# A nanobody against a DUF1653 domain-containing protein

## The starting interface

The starting design was a 118-residue nanobody (VHH) that lay across the strands of a DUF1653 domain-containing protein from Alphaproteobacteria. All structures and binding effects described here were computed, and none was measured.

Target sequence: MSAPVEEMARYRCTGDDGTPLVVVEYRYIFTTEGDAGVRQHPGAAWLSLLNGEPVRYVDADTFEVTSSGEMLRRA

Starting nanobody: QVQLVESGGGLVQPGGSLRLSCAASGFTFSNYQMNWYRQVPGQGLEWVTSINDIGFPQYADSVKGRFTVSRDNPKSTVSLQMNSLKPEDTGVYYCMAMDLFNPHIPHWGQGTQVTVSS

Computed backbone of the complex, before any changes:
């Protein structure tokens, strides 16, 4: 089962040295057709930097770049 | 060969509890975000919960406070504890594995039926 992906949010963050970075949240979007028309349902979320590099949640205010281990805090 | 096998479904009365499990093989489990979806017959899939590779959970609003997702990386399993079950929780529950480096290629299990009825 595959679905389109949409950008849901951007988070302004700071890295280890105070450098501003942006983390983007994506979700699958599922679509169903029914008698009442087309409905969209958000699916699982995932995160990346603007350049596509994967990011993970550590907690609600903290992210980690998966490849480097760099901690990012929401501004 | 990637394989996901769900178990633990069944018939339960409203207000009851069930614990679902998903056993994974064929990939490096600790690198994947694990997800639970459910499907009501005749409707599309509804996302229920996710737990990322390091254990951070997210929940759909409809299940927050009632469901708890967890993972056991040594056993390559993800579990879903479902409490205070309602008839609207009825459906086929699927686990889905998502590689954070390749999120466009999800792997799906075959599903386990949960029926909440008096």
């Amino acid at each position: 089962m595959s679905a389109p992906v949409e950008e849901m949010a951007r988070y302004r963050c700071t890295g280890d040295d105070g450098t501003p970075l942006v983390v983007v949240e994506y979700r699958y979007i599922f679509t169903t057709e029914g008698d009442a028309g087309v409905r969209q349902h958000p699916g699982a979320a995932w995160l990346s930097l603007l350049n596509g590099e994967p990011v993970r949640y550590v907690d609600a205010d903290t992210f980690e770049v998966t490849s480097s281990g760099e901690m990012l805090r929401r501004a | 060969q990637v394989q996901l096998v769900e178990s633990g479904g069944g018939l339960v009365q409203p207000g009851g509890s069930l614990r679902l499990s998903c056993a994974a093989s064929g990939f490096t489990f600790s690198n994947y975000q694990m997800n639970w979806y459910r499907q009501v017959p005749g409707q599309g899939l509804e996302w229920v919960t996710s737990i990322n590779d390091i254990g951070f959970p997210q929940y759909a609003d409809s299940v927050k406070g009632r469901f708890t997702v967890s993972r056991d990386n040594p056993k390559s399993t993800v579990s879903l504890q479902m409490n205070s079950l309602k008839p609207e929780d009825t459906g086929v529950y699927y686990c889905m594995a998502m590689d954070l480096f390749n999120p466009h290629i999800p792997h799906w299990g075959q599903g386990t039926q949960v029926t909440v009825s008096s």

Residues are numbered sequentially along each chain, without an antibody numbering scheme. The binder's CDR2 followed the target strand from Arg56 to Asp59. In that loop, Asp53 formed a salt bridge, Asn52 hydrogen-bonded to the target backbone, and Ile54, Phe56 and Gln58 supplied packing. CDR3 gathered around target Tyr28 and Trp46 and reached target Val5 and Pro54. Binder Gln33 in CDR1 and Tyr37 in the framework hydrogen-bonded to the backbone of target Ala45 and Ala44, respectively, while framework Trp47 and Trp108 added aromatic contacts.

Each design was made by applying script-chosen replacements to the best design so far.

## Around target Ala44 and Ala45

Under Ser50Asn in CDR2, the predicted affinity fell below that of the starting design. The serine had only grazed target Ala44, whereas the asparagine hydrogen-bonded to the backbone of target Ala45, and binder Phe56 gained a contact with target Ala60. These added contacts did not explain the loss. One possibility is that burying a larger polar group cost more than the hydrogen bond returned.

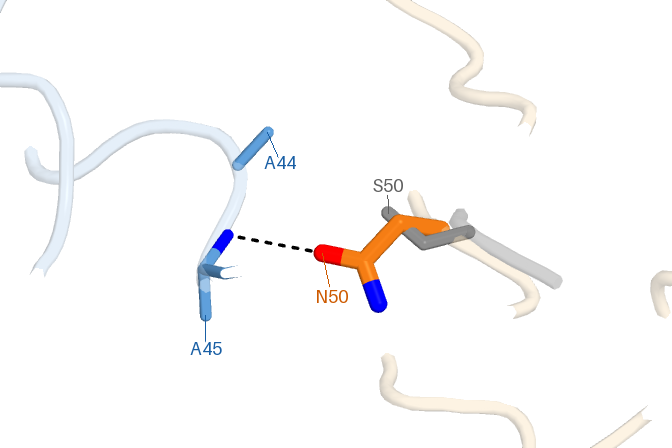
Ser50Asn beside target Ala44 and Ala45, with the old side chain in gray, the new one in orange and the target residues in blue. Each close-up shows one of several predicted models, with close polar atoms joined by dashes; the text follows the consensus of the predictions, so the two can differ.

The modeling suggested that Gln33Val in CDR1 with Met98Ile in CDR3 greatly loosened binding relative to the starting design. The binder could no longer be placed reliably. Valine lacks the amide with which Gln33 could bond to target Ala45, and branched isoleucine may have fitted target Tyr28 and Trp46 less well than flexible methionine. Either could have caused the loss.

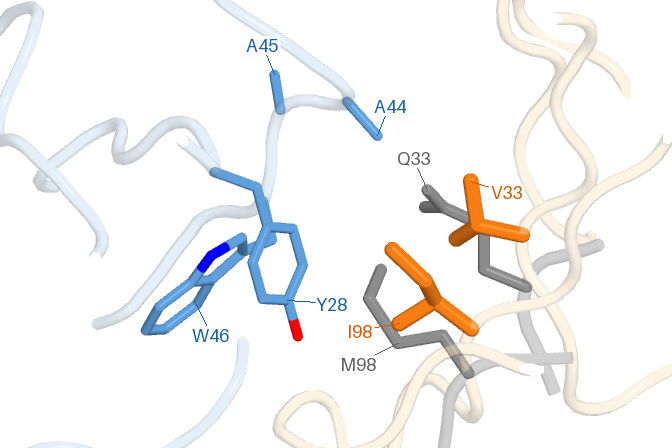
Gln33Val and Met98Ile with target Tyr28, Ala44, Ala45 and Trp46.

The predicted effect of Ser50Thr with Phe56Asp, both in CDR2, was strongly unfavorable, and no dependable binding geometry emerged. Binder Phe56 had rested against target Tyr57 and Asp59, so aspartate removed a ring and probably brought two negative charges together. Threonine also added bulk near target Ala44, at an unknown cost.

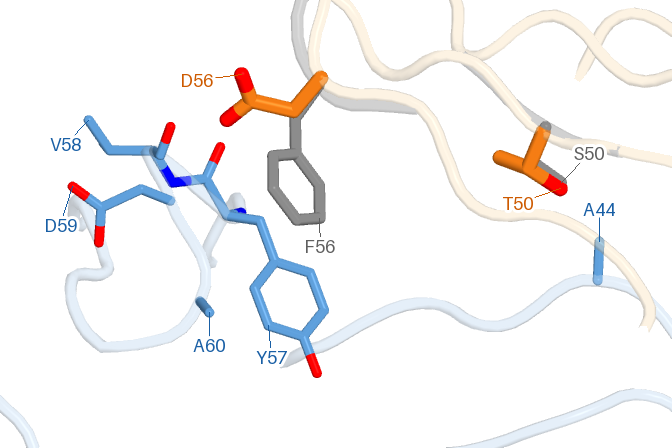
Ser50Thr and Phe56Asp laid onto the earlier design's pose, with target Ala44 and Tyr57 through Ala60.

## The target's Arg56 strand and neighboring surface

Under Ile54Leu in CDR2, the predicted affinity stayed about level. Leucine lay against target Arg56 and Val58 as isoleucine had, and binder Phe56 picked up target Ala60. The position appeared to accept either branching pattern in a hydrophobic side chain of this size. The replacement was not kept.

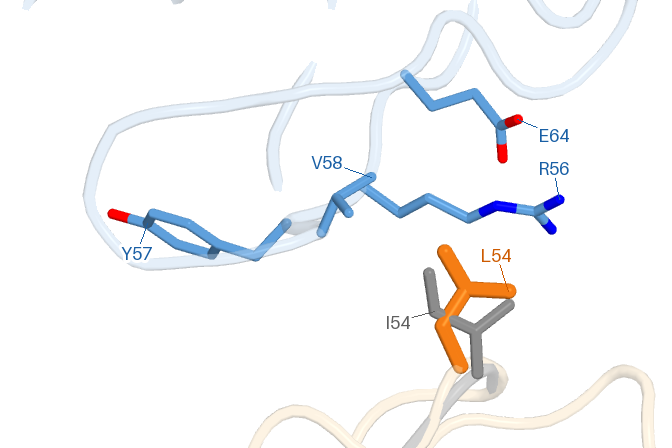
Ile54Leu with target Arg56, Tyr57, Val58 and Glu64.

Modeling indicated that Phe56Gln in CDR2, together with Leu100Arg and Ile105Val in CDR3, made binding much weaker than in the starting design. The binder's position became uncertain. Glutamine took away the ring beside target Tyr57, and arginine put a positive charge where Leu100 had brushed target Trp46, Pro54 and Arg56, possibly repelling the last. Valine shortened a side chain that had hardly reached target Tyr28.

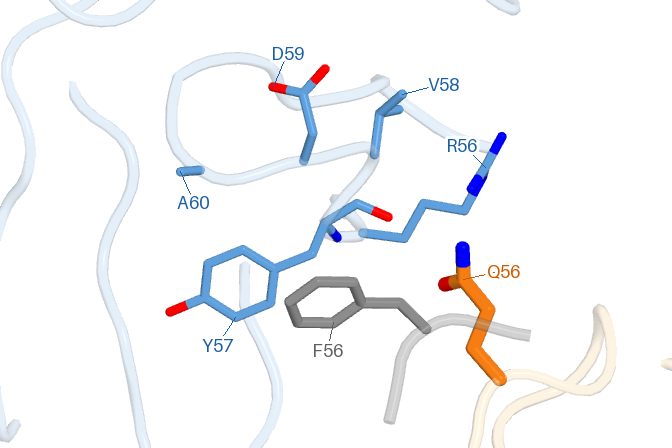
Phe56Gln beside the target segment from Arg56 to Ala60.

For Phe56Leu in CDR2 with His104Phe in CDR3, the computed effect on binding was very unfavorable. No trustworthy complex was obtained. Leucine was still hydrophobic but offered no flat face to target Tyr57. Phenylalanine kept a ring where His104 had met target Val5 and Trp46, but lacked histidine's polar nitrogens. Hydrophobic character at both positions was apparently not enough.

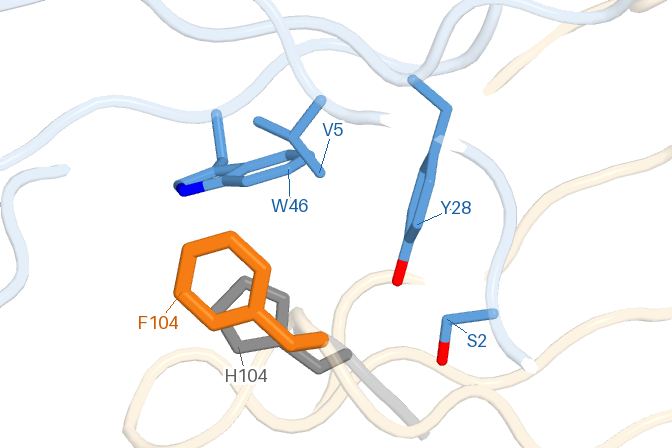
His104Phe with target Ser2, Val5, Tyr28 and Trp46.

Under the CDR2 pair Ser50Arg and Asp53Ile, the predicted affinity dropped steeply, and the binder found no well-defined placement. Isoleucine could not preserve the salt bridge from Asp53 to target Arg56. Arginine may also have been too large for the space serine had occupied beside target Ala44.

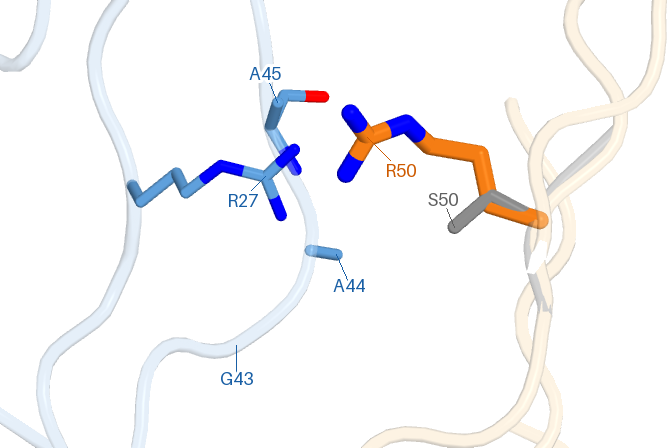
Ser50Arg laid onto the earlier design's pose, with target Arg27, Gly43, Ala44 and Ala45.

The calculations suggested that Asp53Ile with Phe56Leu, again both in CDR2, loosened binding severely, leaving the arrangement of the complex in doubt. This design gave up both the charge facing target Arg56 and the ring facing target Tyr57. Each replacement had appeared in another poor design, but neither had been tried alone. The starting design remained the best so far.

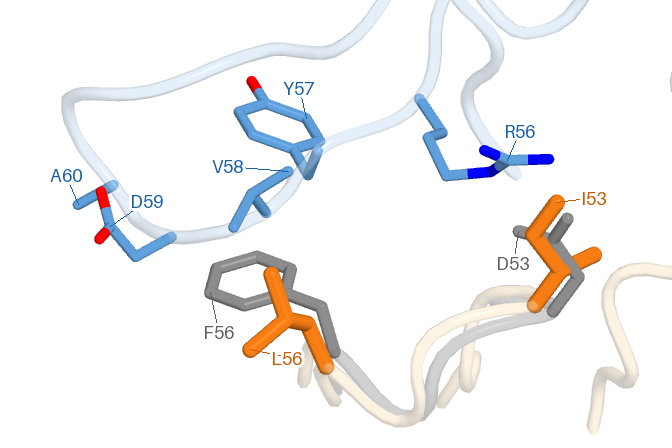
Asp53Ile and Phe56Leu laid onto the earlier design's pose, along target Arg56 through Ala60.

## Target Tyr28, Trp46 and Tyr57

The predicted effect of Met98Phe with Ile105Leu, both in CDR3, was favorable. Phenylalanine met target Tyr28 and Trp46 as methionine had, and leucine, like isoleucine, only skimmed target Tyr28. A rigid ring may have fitted the two target aromatics more closely, although the contact partners were unchanged and the two replacements were not separated. Both were carried forward in the new best design so far.

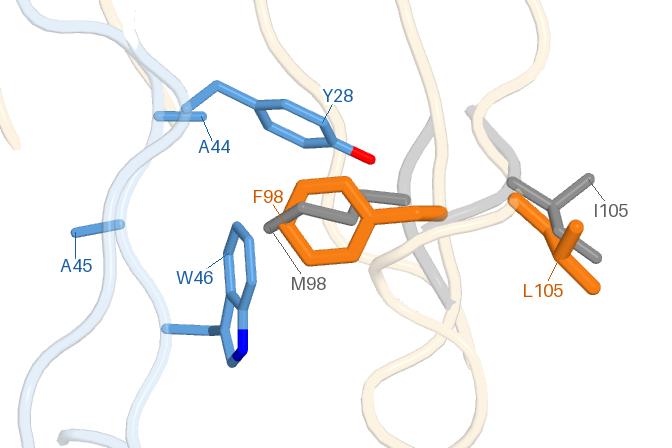
Met98Phe and Ile105Leu with target Tyr28, Ala44, Ala45 and Trp46.

Under Phe56Arg in CDR2 and Phe98Gln in CDR3, the computed affinity fell far below that of the best design so far. The arginine exchanged packing against target Tyr57 and Asp59 for a hydrogen bond to the backbone of target Val58. The glutamine kept target Trp46 but lost Tyr28. The new polar bond apparently could not make up for the missing aromatic surfaces.

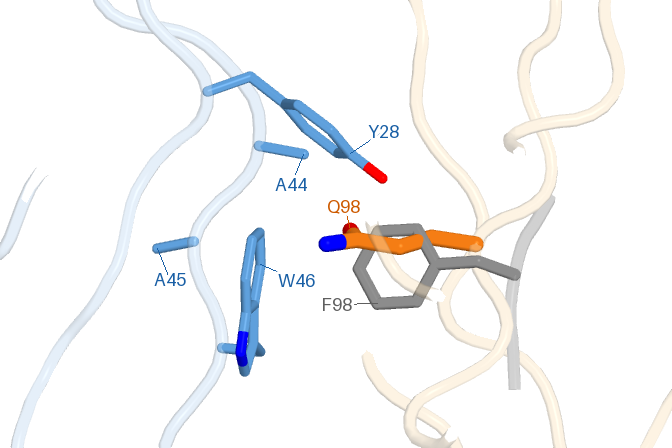
Phe98Gln with target Tyr28, Ala44, Ala45 and Trp46.

The modeled complex suggested that Asn31Asp in CDR1, Phe56Tyr in CDR2 and Phe101Met in CDR3 together tightened binding. Tyrosine kept the contacts with target Tyr57 and Asp59 and added Val58. Binder position 31 had no consistent target contact before or after, and methionine took over phenylalanine's place against target Pro54. The wider reach of tyrosine was a plausible cause, though it was not isolated. All three replacements joined the best design so far.

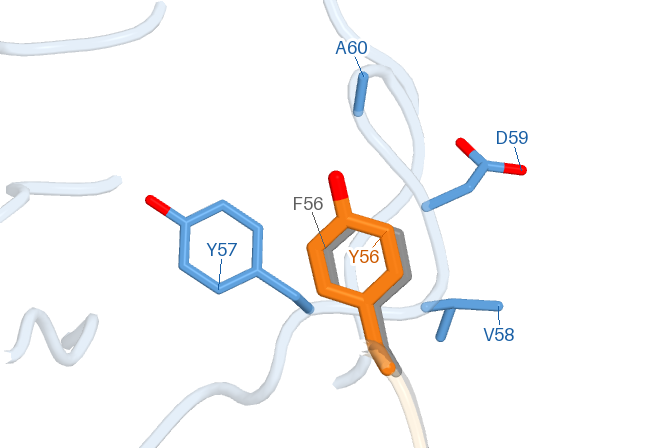
Phe56Tyr with target Tyr57, Val58, Asp59 and Ala60.

For Asp53Leu with Ile54Phe in CDR2, the expected effect was heavily unfavorable, and the binder could not be positioned with confidence. Leucine removed the charge that paired with target Arg56, while phenylalanine may have crowded target Arg56 and Val58. As with Asp53Ile, loss of the salt bridge coincided with a large decline, but a second replacement clouded the cause.

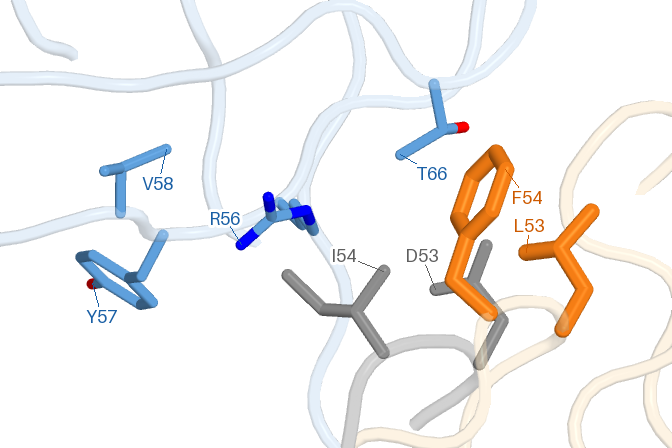
Asp53Leu and Ile54Phe with target Arg56, Tyr57, Val58 and Thr66.

Under Tyr56Asn in CDR2 and His104Leu in CDR3, the predicted affinity went down. Asparagine hydrogen-bonded to the backbone of target Tyr57 and Val58, but the tyrosine's packing was gone, and binder Gln58 also lost contact with target Tyr57. Leucine touched target Val5 and Trp46, whereas histidine by this stage had touched only Val5. The loss therefore seemed more likely to lie in CDR2.

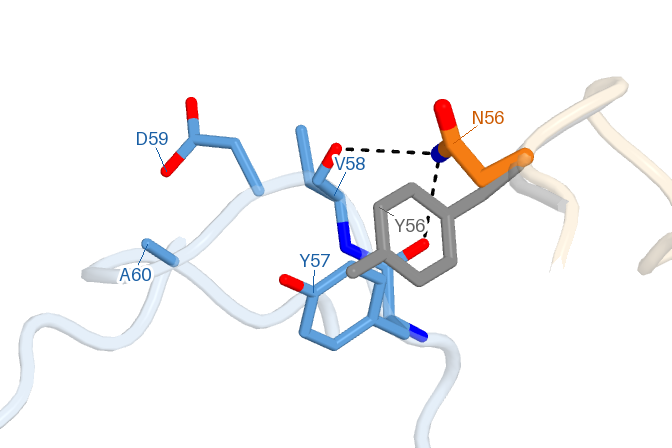
Tyr56Asn with target Tyr57, Val58, Asp59 and Ala60.

Modeling suggested that Tyr56Gln alone greatly loosened binding compared with the best design so far. No reliable placement remained. This design isolated binder position 56, where the ring had covered target Tyr57, Val58 and Asp59. A flexible amide was evidently a poor substitute, which supported the inference that this site favored an aromatic side chain.

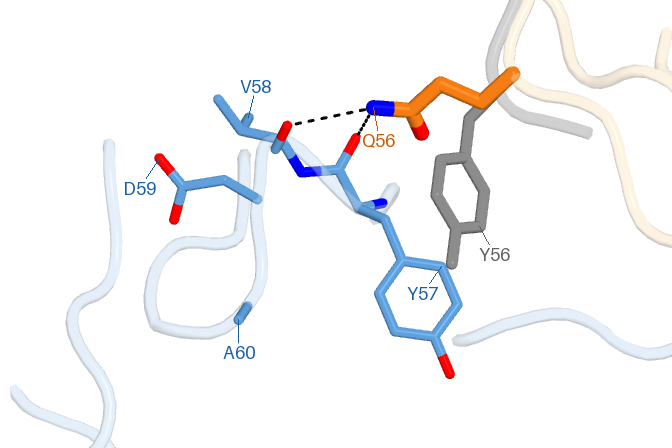
Tyr56Gln beside the target segment from Tyr57 to Ala60.

## The CDR3 side, toward target Val5

The computed effect of Phe98Ser, Pro103Trp and Leu105Phe, all in CDR3, was unfavorable. In the best design so far, Phe98 had nestled against target Tyr28, Ala44 and Trp46, but serine made no lasting contact. Tryptophan preserved proline's backbone hydrogen bond to target Tyr28 and its contact with Trp46, while phenylalanine at 105 lost leucine's faint touch on target Tyr28. Elsewhere, binder Asn35 parted from target Ala44 and binder His104 from target Val5, suggesting that the disturbance spread beyond the replaced residues.

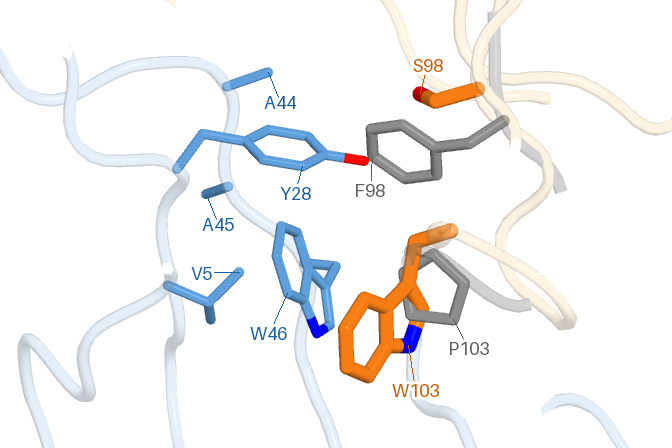
Phe98Ser and Pro103Trp with target Val5, Tyr28, Ala44, Ala45 and Trp46.

Under His104Arg in CDR3, the predicted affinity rose. Arginine lay against target Val5 just as histidine had, so the contacts did not explain the gain. Its long side chain may have covered the valine while leaving the charged tip in water. As the only replacement, it could be credited with the improvement, and this design became the best so far.

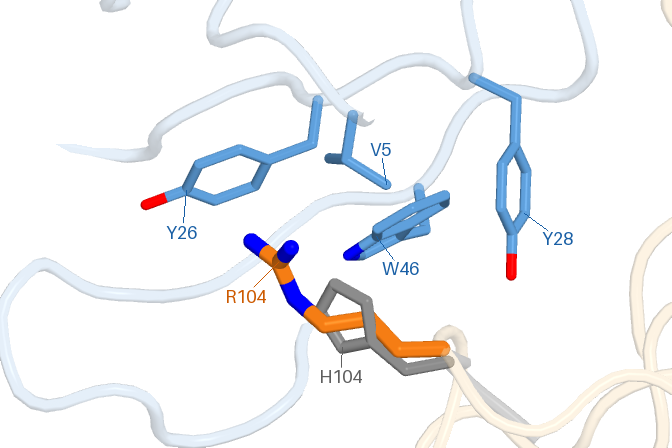
His104Arg with target Val5, Tyr26, Tyr28 and Trp46.

The calculations indicated that Tyr56Pro in CDR2, with Phe98Ile and Pro103Ala in CDR3, weakened binding drastically. The binding geometry was left unresolved. The design removed the ring beside target Tyr57 and the ring against target Tyr28 and Trp46. Adding a proline to one loop and removing one from the other may also have altered both backbones.

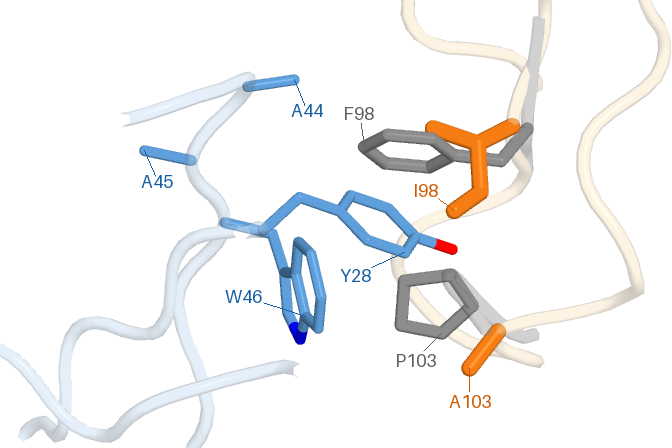
Phe98Ile and Pro103Ala laid onto the earlier design's pose, with target Tyr28, Ala44, Ala45 and Trp46.

For Gly55His in CDR2 with Met101Phe and Arg104Pro in CDR3, the predicted effect was strongly unfavorable. Binder position 55 made no persistent target contact in either form, and phenylalanine at 101 kept target Pro54 and added Thr66. Proline at 104 gave up target Val5 and only brushed Ser2 and Tyr28. Binder Pro106 gained target Tyr28, while binder Phe98 lost target Ala44. Proline may have reshaped CDR3, or CDR2 may have needed glycine's backbone freedom. None of the three replacements was kept.

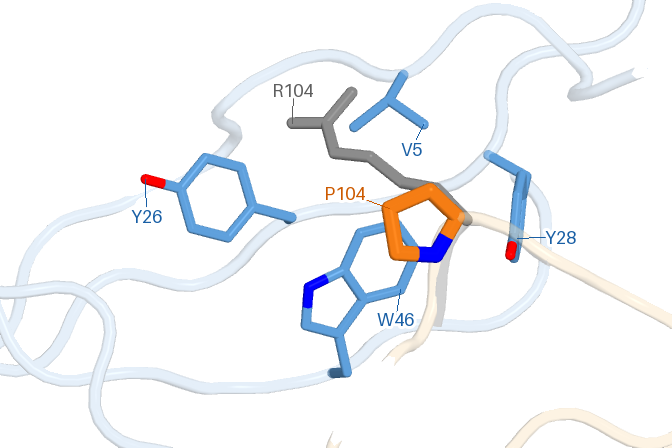
Arg104Pro with target Val5, Tyr26, Tyr28 and Trp46.

## The whole interface

The best design overall was the one that added His104Arg, and it also carried Asn31Asp, Phe56Tyr, Met98Phe, Phe101Met and Ile105Leu. It was predicted to bind far better than the starting design, and its interface was modeled with confidence.

Final nanobody: QVQLVESGGGLVQPGGSLRLSCAASGFTFSDYQMNWYRQVPGQGLEWVTSINDIGYPQYADSVKGRFTVSRDNPKSTVSLQMNSLKPEDTGVYYCMAFDLMNPRLPHWGQGTQVTVSS

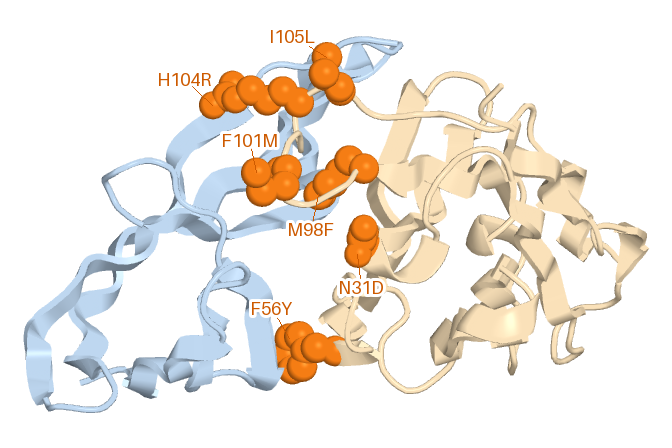
The whole final complex, with the target in pale blue, the binder in pale orange and the side chains that differ from the start as orange spheres.

## What the target surface favored

The predictions favored aromatic side chains at two binder positions: tyrosine or phenylalanine at 56, along target Tyr57 to Asp59, and phenylalanine at 98, against target Tyr28, Ala44 and Trp46. Every design without an aromatic ring at 56 fared worse, even when it gained hydrogen bonds. The case for 98 rested on combined replacements, with methionine workable and isoleucine, glutamine and serine found only in poorer designs.

In CDR2, they favored keeping the negative charge of Asp53 opposite target Arg56, isoleucine or leucine at 54, and the small serine at 50. In CDR3, they favored arginine at 104, beside target Val5. The final model also retained hydrogen bonds from binder Gln33, Tyr37, Asn52 and the backbone of Pro103, along with packing from framework Leu45, Trp47 and Trp108, although none of these was tested alone.

The predictions argued most directly against losing the ring at binder position 56 or enlarging Ser50. With less certainty, they also disfavored a hydrophobic residue at binder position 53, a polar or beta-branched one at 98, and proline at 104.